# Fitting an antibody to a helix and strand edge of a UPF0033 domain

A surface that mixes hydrophobic side chains with exposed backbone poses a double problem: a binder must cover the greasy parts without stranding the polar groups beside them. Here that surface belonged to a UPF0033 domain-containing protein from Sulfolobaceae, and the binder was an antibody Fv.

Target sequence: MKIVVDLIGLCCSVPQMIVYSKLKKMKDTDLLEIIVEKNSSQDRDVINVIQHFNVYVETEFLDDKVIYRVRKMT

Starting heavy and light chains: VH: QVQLKESGPGLVAPSQSLSITCTVSGLSLSINNINWVRQPPGKGLEWLGMIATKGKAYYNSTLKSRLSISKDNSKSQIFLKMNSLQTIDDARYYCVRLNIIYNSLDYWGQGTLVTVSA VL: QAVVTQESALTTSPGETVTLTCRSSTGAVSTGQRANWVQEKPDHLFTGLIGATNMPVPGVPARFSGSLIGDKAALTITGAQTEDEAIYFCALLEITYTVFGGGTKLTVL

The two are predicted to dock like this:
């Protein structure tokens, strides 16, 4: 299932808490698409959360945002 | 400053086992994937496997029965073991960091040469 | 398993633009294969150039760029220099495994 998490405009600890919760509940067949503000503290915080999971990440850089497309490694 | 350095036996007798250690500095193994790659003399690169951040290893399907990859995060070391070596296993063996966010095989060790003498 | 195919050799001249390609036997190369380009120089010096199809590794000269062209991944050197004479490997990153191409020997004359 494709799950889209748009974090644009969210601040503080909320983005990483949402991402952590989604990653923890992620099923093997899920695609998690995470949208963040490019080069923000939100971006760095989300990266730190993602790196602690056993996942495969496709990263797309846009002008003002970044999209992390995350799949579980089997 | 990031460095990866392989240490292996150099010479191995046929049918014996190979053990290589990759020692890493400037990176945390808890958030980085490390790959093993080899290059036979005068030939291209062959992916052997990788060990992911949580310690699960993945292997080249054609070599899986002979390979074991493990790590010790506290010592910043990754271990490659290969059984039943033959002369076709002559190669320079490398450890390589995959940056999982940027998907780049960016940091390479200098490699360690392994020769299987008949 | 997929087979990754590259040109065996290419020749260019200083200042010229040259493009190396990388094809997969299993179909078109997409951003999902996260194509990598790696340079080998003497003596066994490997340097990552491009990750995620088109993302230069920090410190890589600006003349190196990655892209998709048709069904293939591509490495373009815009304004080749004599020190670019090397072997270039493509790697396609699947979810649980990686496949290297055979490498392209680039000669700069």
């Amino acid at each position: 299932m494709k799950i889209v998490v748009d974090l644009i405009g969210l601040c503080c600890s909320v983005p990483q808490m949402i991402v952590y919760s989604k990653l923890k509940k992620m099923k093997d067949t899920d695609l998690l698409e995470i949208i963040v503000e490019k080069n923000s503290s939100q971006d760095r915080d989300v990266i730190n959360v993602i790196q602690h999971f056993n996942v495969y990440v496709e990263t797309e850089f846009l002008d003002d945002k970044v999209i992390y497309r995350v799949r579980k490694m089997t | 400053q990031v460095q990866l350095k392989e240490s292996g036996p150099g010479l191995v007798a046929p049918s014996q086992s190979l053990s290589i250690t990759c020692t890493v500095s400037g990176l945390s193994l808890s958030i980085n994937n490390i790959n093993w790659v080899r290059q036979p003399p005068g030939k291209g690169l062959e992916w052997l496997g990788m060990i992911a951040t949580k310690g699960k290893a993945y292997y080249n399907s054609t070599l899986k029965s002979r390979l074991s990859i493990s790590k010790d995060n506290s010592k910043s070391q990754i271990f490659l073991k290969m059984n039943s070596l033959q002369t076709i296993d002559d190669a320079r063996y490398y450890c390589v960091r995959l940056n999982i966010i940027y998907n780049s095989l960016d940091y390479w060790g200098q490699g360690t040469l392994v020769t299987v003498s008949a | 398993q997929a087979v990754v195919t590259q040109e065996s050799a290419l020749t260019t001249s200083p200042g010229e633009t040259v493009t190396l390609t990388c094809r997969s036997s299993t179909g078109a190369v997409s951003t999902g294969q996260r194509a990598n380009w790696v340079q080998e120089k003497p003596d066994h010096l490997f340097t990552g150039l491009i990750g995620a199809t088109n993302m230069p590794v920090p410190g890589v000269p600006a003349r190196f760029s990655g892209s998709l062209i048709g069904d293939k991944a591509a490495l373009t050197i815009t304004g080749a220099q004599t020190e670019d004479e090397a072997i270039y490997f493509c790697a396609l990153l699947e979810i649980t495994y990686t496949v290297f191409g055979g490498g392209t020997k680039l000669t700069v004359l």

The site spanned the target's helix from Ile47 to His52, a loop containing Asn54, a strand through Tyr56, Thr59 and Phe61, and the terminal Met73 and Thr74. Numbering is sequential along each chain.

All structures and shifts in binding came from prediction, not experiment. Each candidate was compared with the template, the best design so far, and its changes were kept only if it did better.

## Heavy-chain G55D

With G55D in CDR-H2, the modelled interface improved, making this the template. Neither glycine nor aspartate touched the target steadily, and heavy-chain Lys56 lost its hydrogen bond to the target's Thr74 backbone. The contacts did not explain the gain.

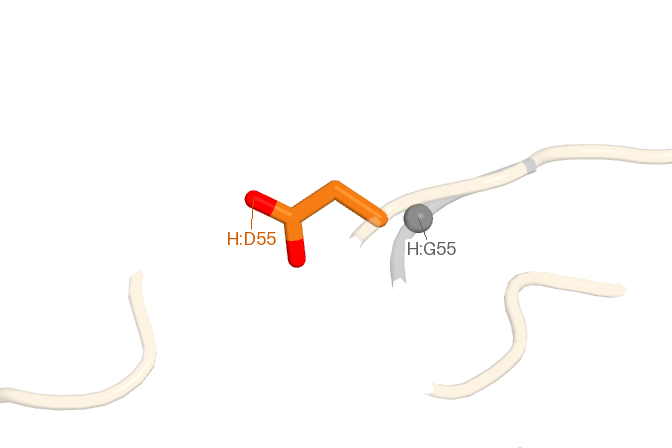
Heavy-chain G55D, with the old side chain gray and the new one orange; target residues, blue in close-ups, are too distant to appear. In every panel, a dashed line is a polar contact in that particular model; the text follows the consensus of the predictions, so the two can differ.

## Heavy-chain Y58F + Y102T

The modelled interface deteriorated with Y58F + Y102T. In CDR-H2, phenylalanine stayed against the target's Met73 but lacked the hydroxyl to bond with Asn54. In CDR-H3, threonine gave up the tyrosine's contact with the target's Phe61. Either loss could have mattered.

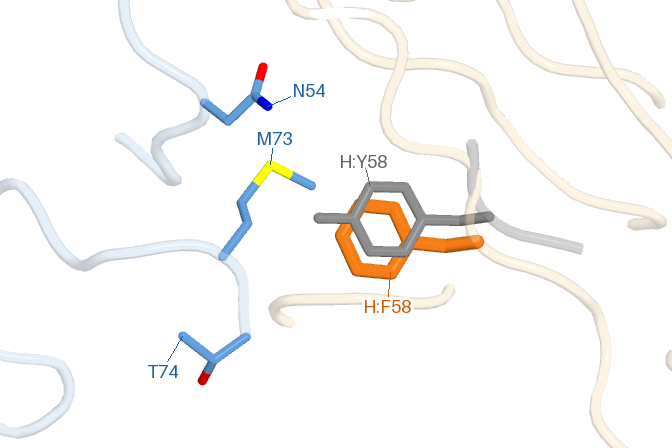
Heavy-chain Y58F beside target Asn54, Met73 and Thr74.

## Light-chain G32E + R34N

G32E + R34N, both in CDR-L1, left the modelled interface about level. Glu32 formed a salt bridge with the target's Arg71 but sat near the like-charged Glu58. Asn34 replaced arginine's packing against the target's Tyr56 with hydrogen bonds to Tyr56 and the Val57 backbone. Gains and costs may have cancelled.

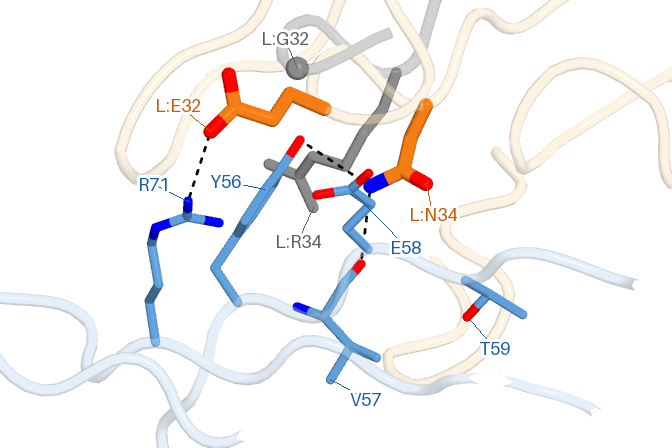
Light-chain G32E + R34N with target Tyr56, Val57, Glu58 and Arg71.

## Heavy-chain S30V + light-chain R34K

Pairing S30V with R34K made no real difference to the modelled interface. Position 30 in CDR-H1 only grazed the target's helix, before and after. Lys34 kept contact with the target's Tyr56, adding a hydrogen bond to it and a salt bridge with Glu58, yet the template stood.

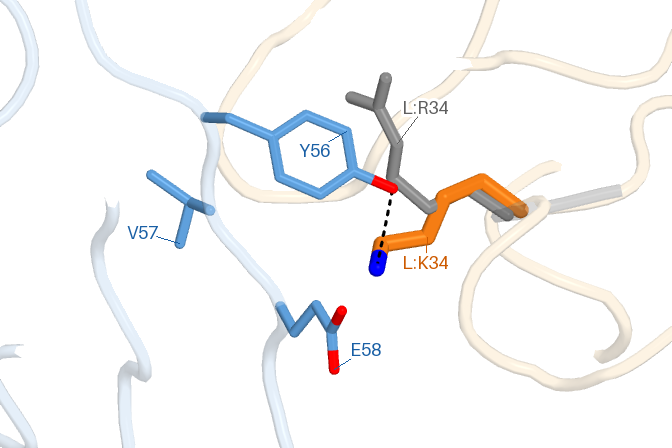
Light-chain R34K near target Tyr56, Val57 and Glu58.

## Heavy-chain K54R + Y102T

Under K54R + Y102T, the modelled interface deteriorated. Where lysine in CDR-H2 had brushed the target's His52, arginine bonded to its backbone and lay against Asn54. Thr102 again failed to reach the target's Phe61. Both candidates carrying Y102T fell behind, which suggested a role for the aromatic ring without isolating it.

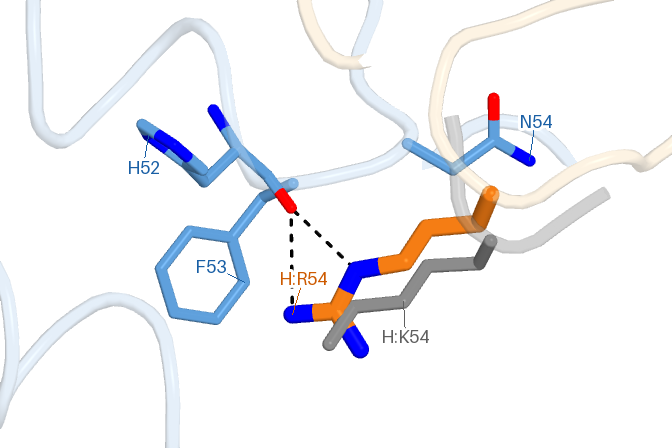
Heavy-chain K54R with target His52, Phe53 and Asn54.

## Heavy-chain T53A

T53A alone caused the modelled interface to deteriorate. This CDR-H2 threonine had hydrogen-bonded to the target's Phe53 backbone, whereas alanine made no lasting contact. New bonds elsewhere did not compensate, suggesting that the hydroxyl was useful.

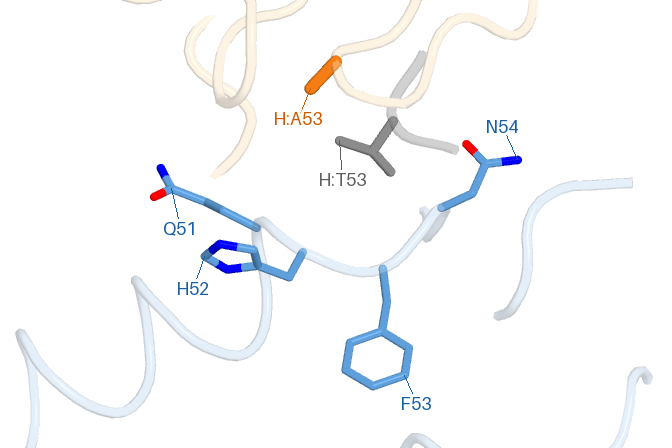
Heavy-chain T53A beside the target's Gln51 to Asn54 stretch.

## Heavy-chain A52E

After A52E, the modelled interface deteriorated sharply. Alanine in CDR-H2 had only skimmed the target's Asn54, and with glutamate the complex could not be placed reliably. Burying a charge may have been costly, though no dependable structure showed this.

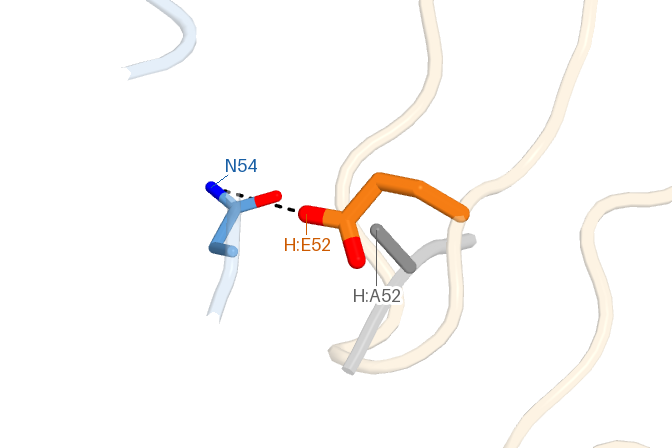
Heavy-chain A52E near target Asn54.

## Light-chain G32K + L93R

G32K + L93R improved the modelled interface and became the template. Position 32 lost its backbone hydrogen bond to the target's Tyr56, while Arg93 in CDR-L3 settled against that residue, which leucine had scarcely reached. Arginine's flat, charged end suits aromatic rings, but neither change was tested alone.

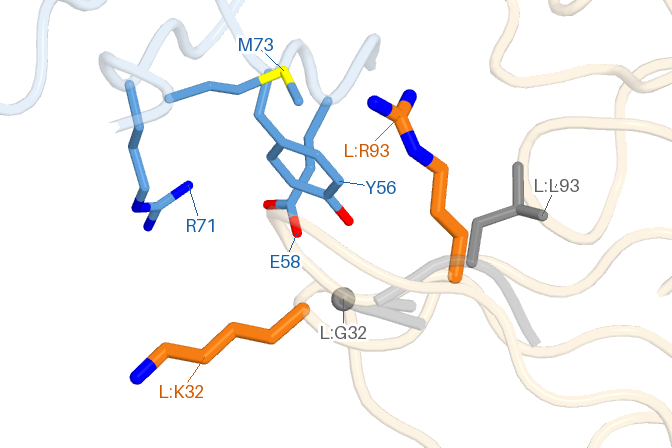
Light-chain G32K + L93R with target Tyr56, Glu58, Arg71 and Met73.

## Heavy-chain K56T + light-chain I95L

A large deterioration of the modelled interface followed K56T + I95L. Position 56 in CDR-H2 was marginal with either residue. In CDR-L3, Ile95 had spanned the target's Tyr56 and Met73; leucine kept only Tyr56, and light-chain Arg93 lost that ring. Side-chain branching may have mattered, although K56T could have contributed.

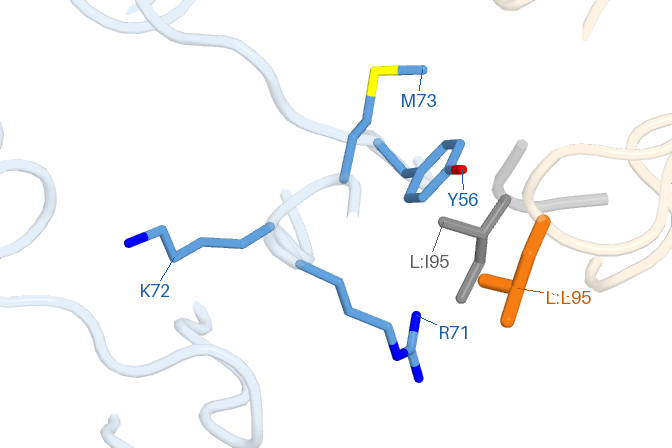
Light-chain I95L with target Tyr56, Arg71, Lys72 and Met73.

## Heavy-chain Y58F

On its own, Y58F made the modelled interface deteriorate markedly. Phenylalanine retained the target's Met73 but lost both the Asn54 hydrogen bond and the contact with Thr74. Other CDR-H2 residues engaged Asn54 without rescuing the result, pointing to the value of the tyrosine hydroxyl.

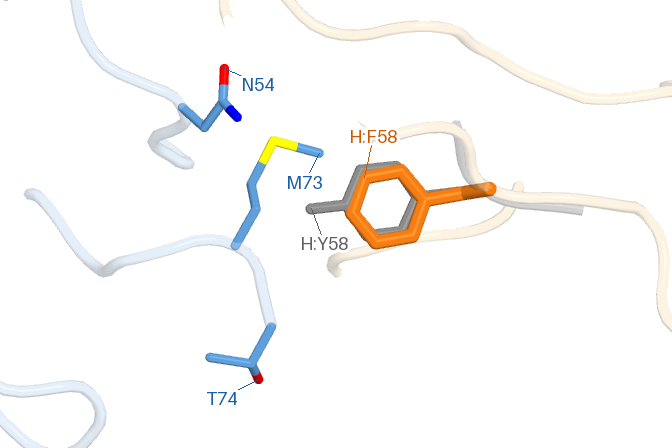
Heavy-chain Y58F among target Asn54, Met73 and Thr74.

## Heavy-chain A52Y + N103E

The modelled interface deteriorated severely with A52Y + N103E. Ala52 had lightly touched the target's Asn54, and Asn103 in CDR-H3 had grazed Tyr56 and Val57. No trustworthy arrangement emerged afterwards, so a bulky ring and an added charge both remained possible causes.

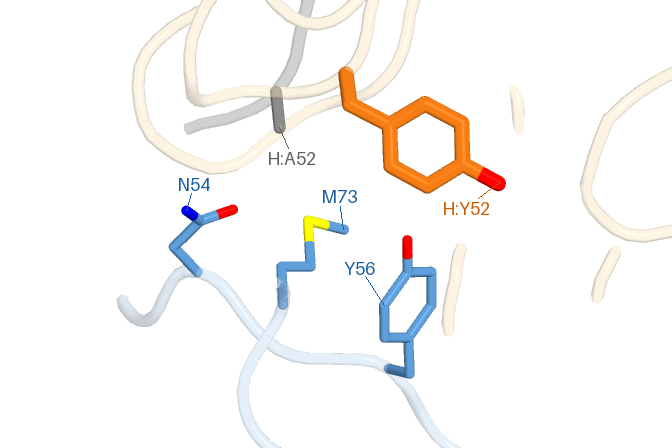
Heavy-chain A52Y with target Asn54, Tyr56 and Met73.

## Heavy-chain I101V + light-chain I95L

I101V + I95L also brought a steep deterioration of the modelled interface. Ile101 in CDR-H3 had nestled among the target's Ile47, Ile50, Gln51 and Tyr68, its backbone bonded to Thr59. The new complex was too uncertain to interpret. Since I95L had already accompanied a large decline, valine could not be singled out.

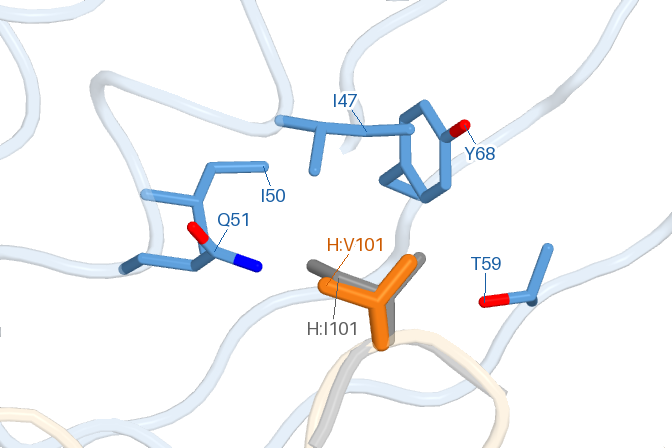
Heavy-chain I101V with target Ile47, Ile50, Gln51, Thr59 and Tyr68.

## Heavy-chain I101A

With I101A, the modelled interface deteriorated. Alanine preserved the backbone bond to the target's Thr59 and contact with Ile47, but fell short of Ile50, Gln51 and Tyr68. It probably left this largely hydrophobic pocket underfilled.

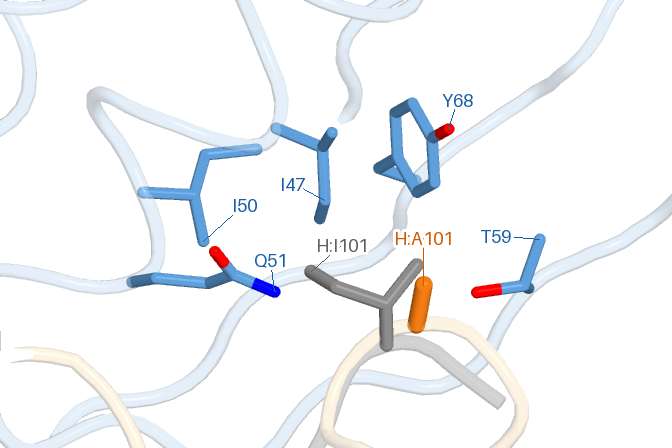
Heavy-chain I101A facing target Ile47, Ile50, Gln51, Thr59 and Tyr68.

## Heavy-chain I101F

The modelled interface likewise deteriorated with I101F. Phenylalanine kept isoleucine's partners and added the target's Val57, but heavy-chain Tyr102 lost Phe61 and light-chain Arg93 lost Tyr56. The larger ring may have filled the pocket at the expense of the fit elsewhere.

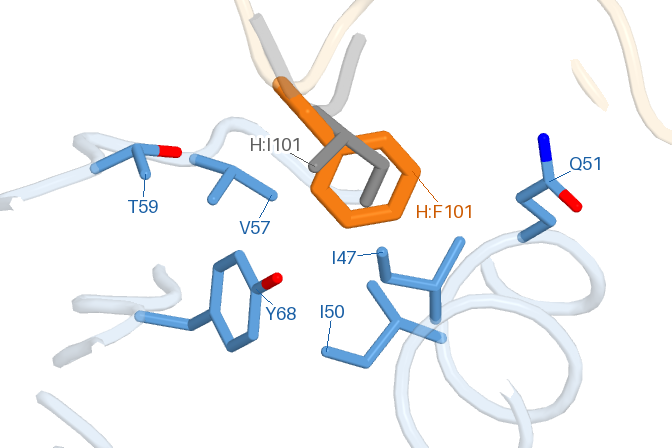
Heavy-chain I101F amid target Ile47, Ile50, Gln51, Val57, Thr59 and Tyr68.

## Heavy-chain I31T + A52L

The modelled interface improved with I31T + A52L, which became the template. Thr31 in CDR-H1 kept isoleucine's contacts with the target's Gln51 and His52. Leu52 lay against the target's Asn54 and Met73, where alanine had hardly reached. Heavy-chain Thr53 gained a bond to the Gln51 backbone, while Tyr58 lost its Asn54 bond and Ile101 lost Ile50 and Gln51.

Leucine, uncharged and smaller than tyrosine, plausibly filled a gap, but the credit belonged to the pair.

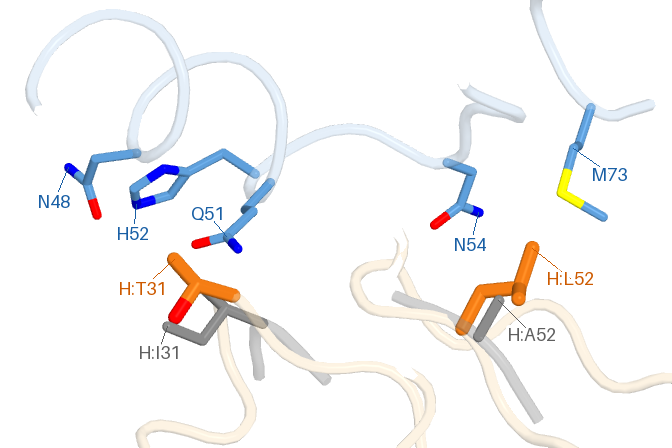
Heavy-chain I31T + A52L with target Gln51, His52, Asn54 and Met73.

## Heavy-chain T53A

Repeated on this template, T53A again made the modelled interface deteriorate. Alanine lost the bond to the target's Gln51 backbone and only brushed Gln51 and Asn54. Threonine's partner had shifted since the earlier test, but its hydrogen bonding apparently still counted.

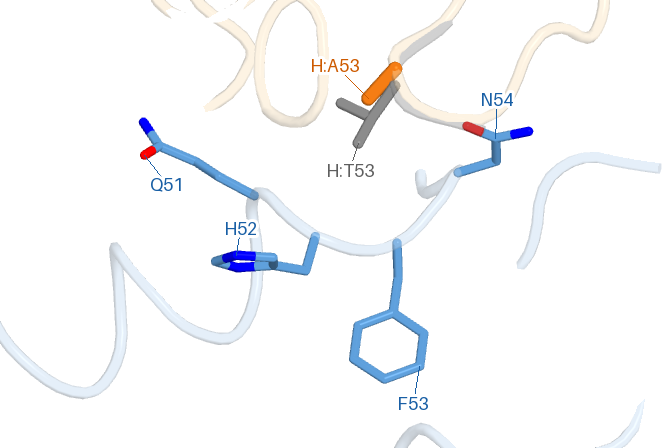
Heavy-chain T53A next to target Gln51, His52, Phe53 and Asn54.

## Heavy-chain T53S + light-chain R34N

T53S + R34N produced a pronounced deterioration of the modelled interface. Ser53 bonded to the target's Asn54 instead of the Gln51 backbone. Asn34 kept a hydrogen bond to the target's Tyr56 and added bonds to the strand backbone, but no longer rested against Tyr56. Threonine's methyl may have helped aim its hydroxyl, although serine was never tested alone.

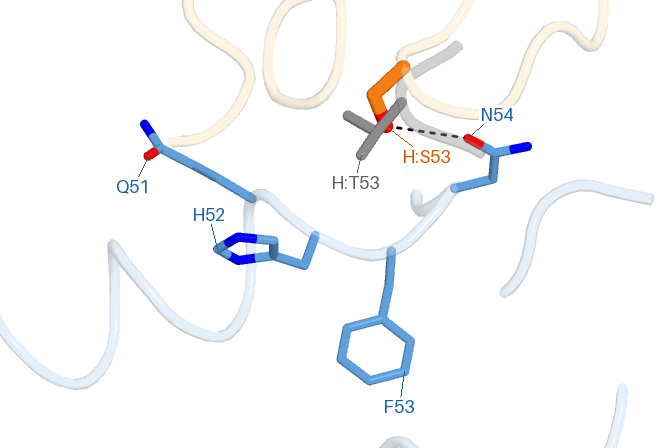
Heavy-chain T53S beside target Gln51, His52, Phe53 and Asn54.

## The resulting design

The best design carried heavy-chain I31T + A52L + G55D and light-chain G32K + L93R. Its modelled interface was confidently predicted and greatly improved over the start.

Final heavy and light chains: VH: QVQLKESGPGLVAPSQSLSITCTVSGLSLSTNNINWVRQPPGKGLEWLGMILTKDKAYYNSTLKSRLSISKDNSKSQIFLKMNSLQTIDDARYYCVRLNIIYNSLDYWGQGTLVTVSA VL: QAVVTQESALTTSPGETVTLTCRSSTGAVSTKQRANWVQEKPDHLFTGLIGATNMPVPGVPARFSGSLIGDKAALTITGAQTEDEAIYFCALREITYTVFGGGTKLTVL

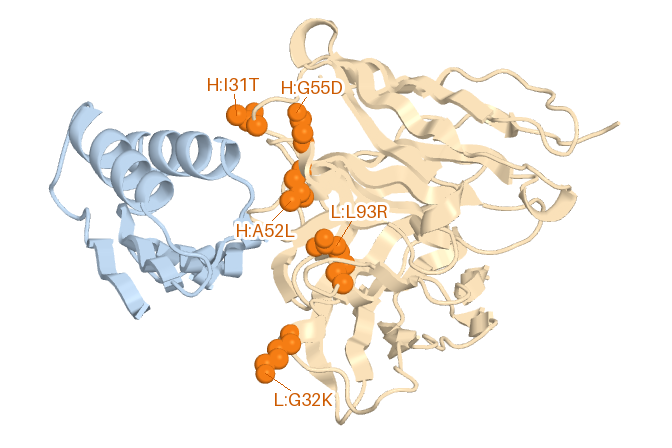
The final complex, with the target pale blue, the binder pale orange and the changed side chains as orange spheres.

## What this target wanted

The predictions favored a medium-sized aliphatic residue at heavy-chain 101, with isoleucine reaching the target's Ile47 and Tyr68 while its backbone bonded to Thr59. Beside it, heavy-chain Tyr102 covered the target's Phe61.

In CDR-H2, they favored threonine at 53 and tyrosine at 58, whose hydroxyls could reach the target's polar groups. Leucine at 52, tested only alongside Thr31, met the target's Asn54 and Met73. Asp55 helped for reasons unexplained.

In the light chain, Ile95 bridged the target's Tyr56 and Met73, while Arg34 engaged Tyr56. Lys32 and Arg93 helped as a pair, though neither held a steady contact in the final model.

The predictions argued against glutamate at heavy-chain 52, removing the hydroxyls at 53 or 58, and alanine or phenylalanine at 101. Heavy-chain A52Y, Y102T and T53S and light-chain I95L were suspect, though only tried in combinations. Extra hydrogen bonds or salt bridges did not by themselves ensure better predicted binding.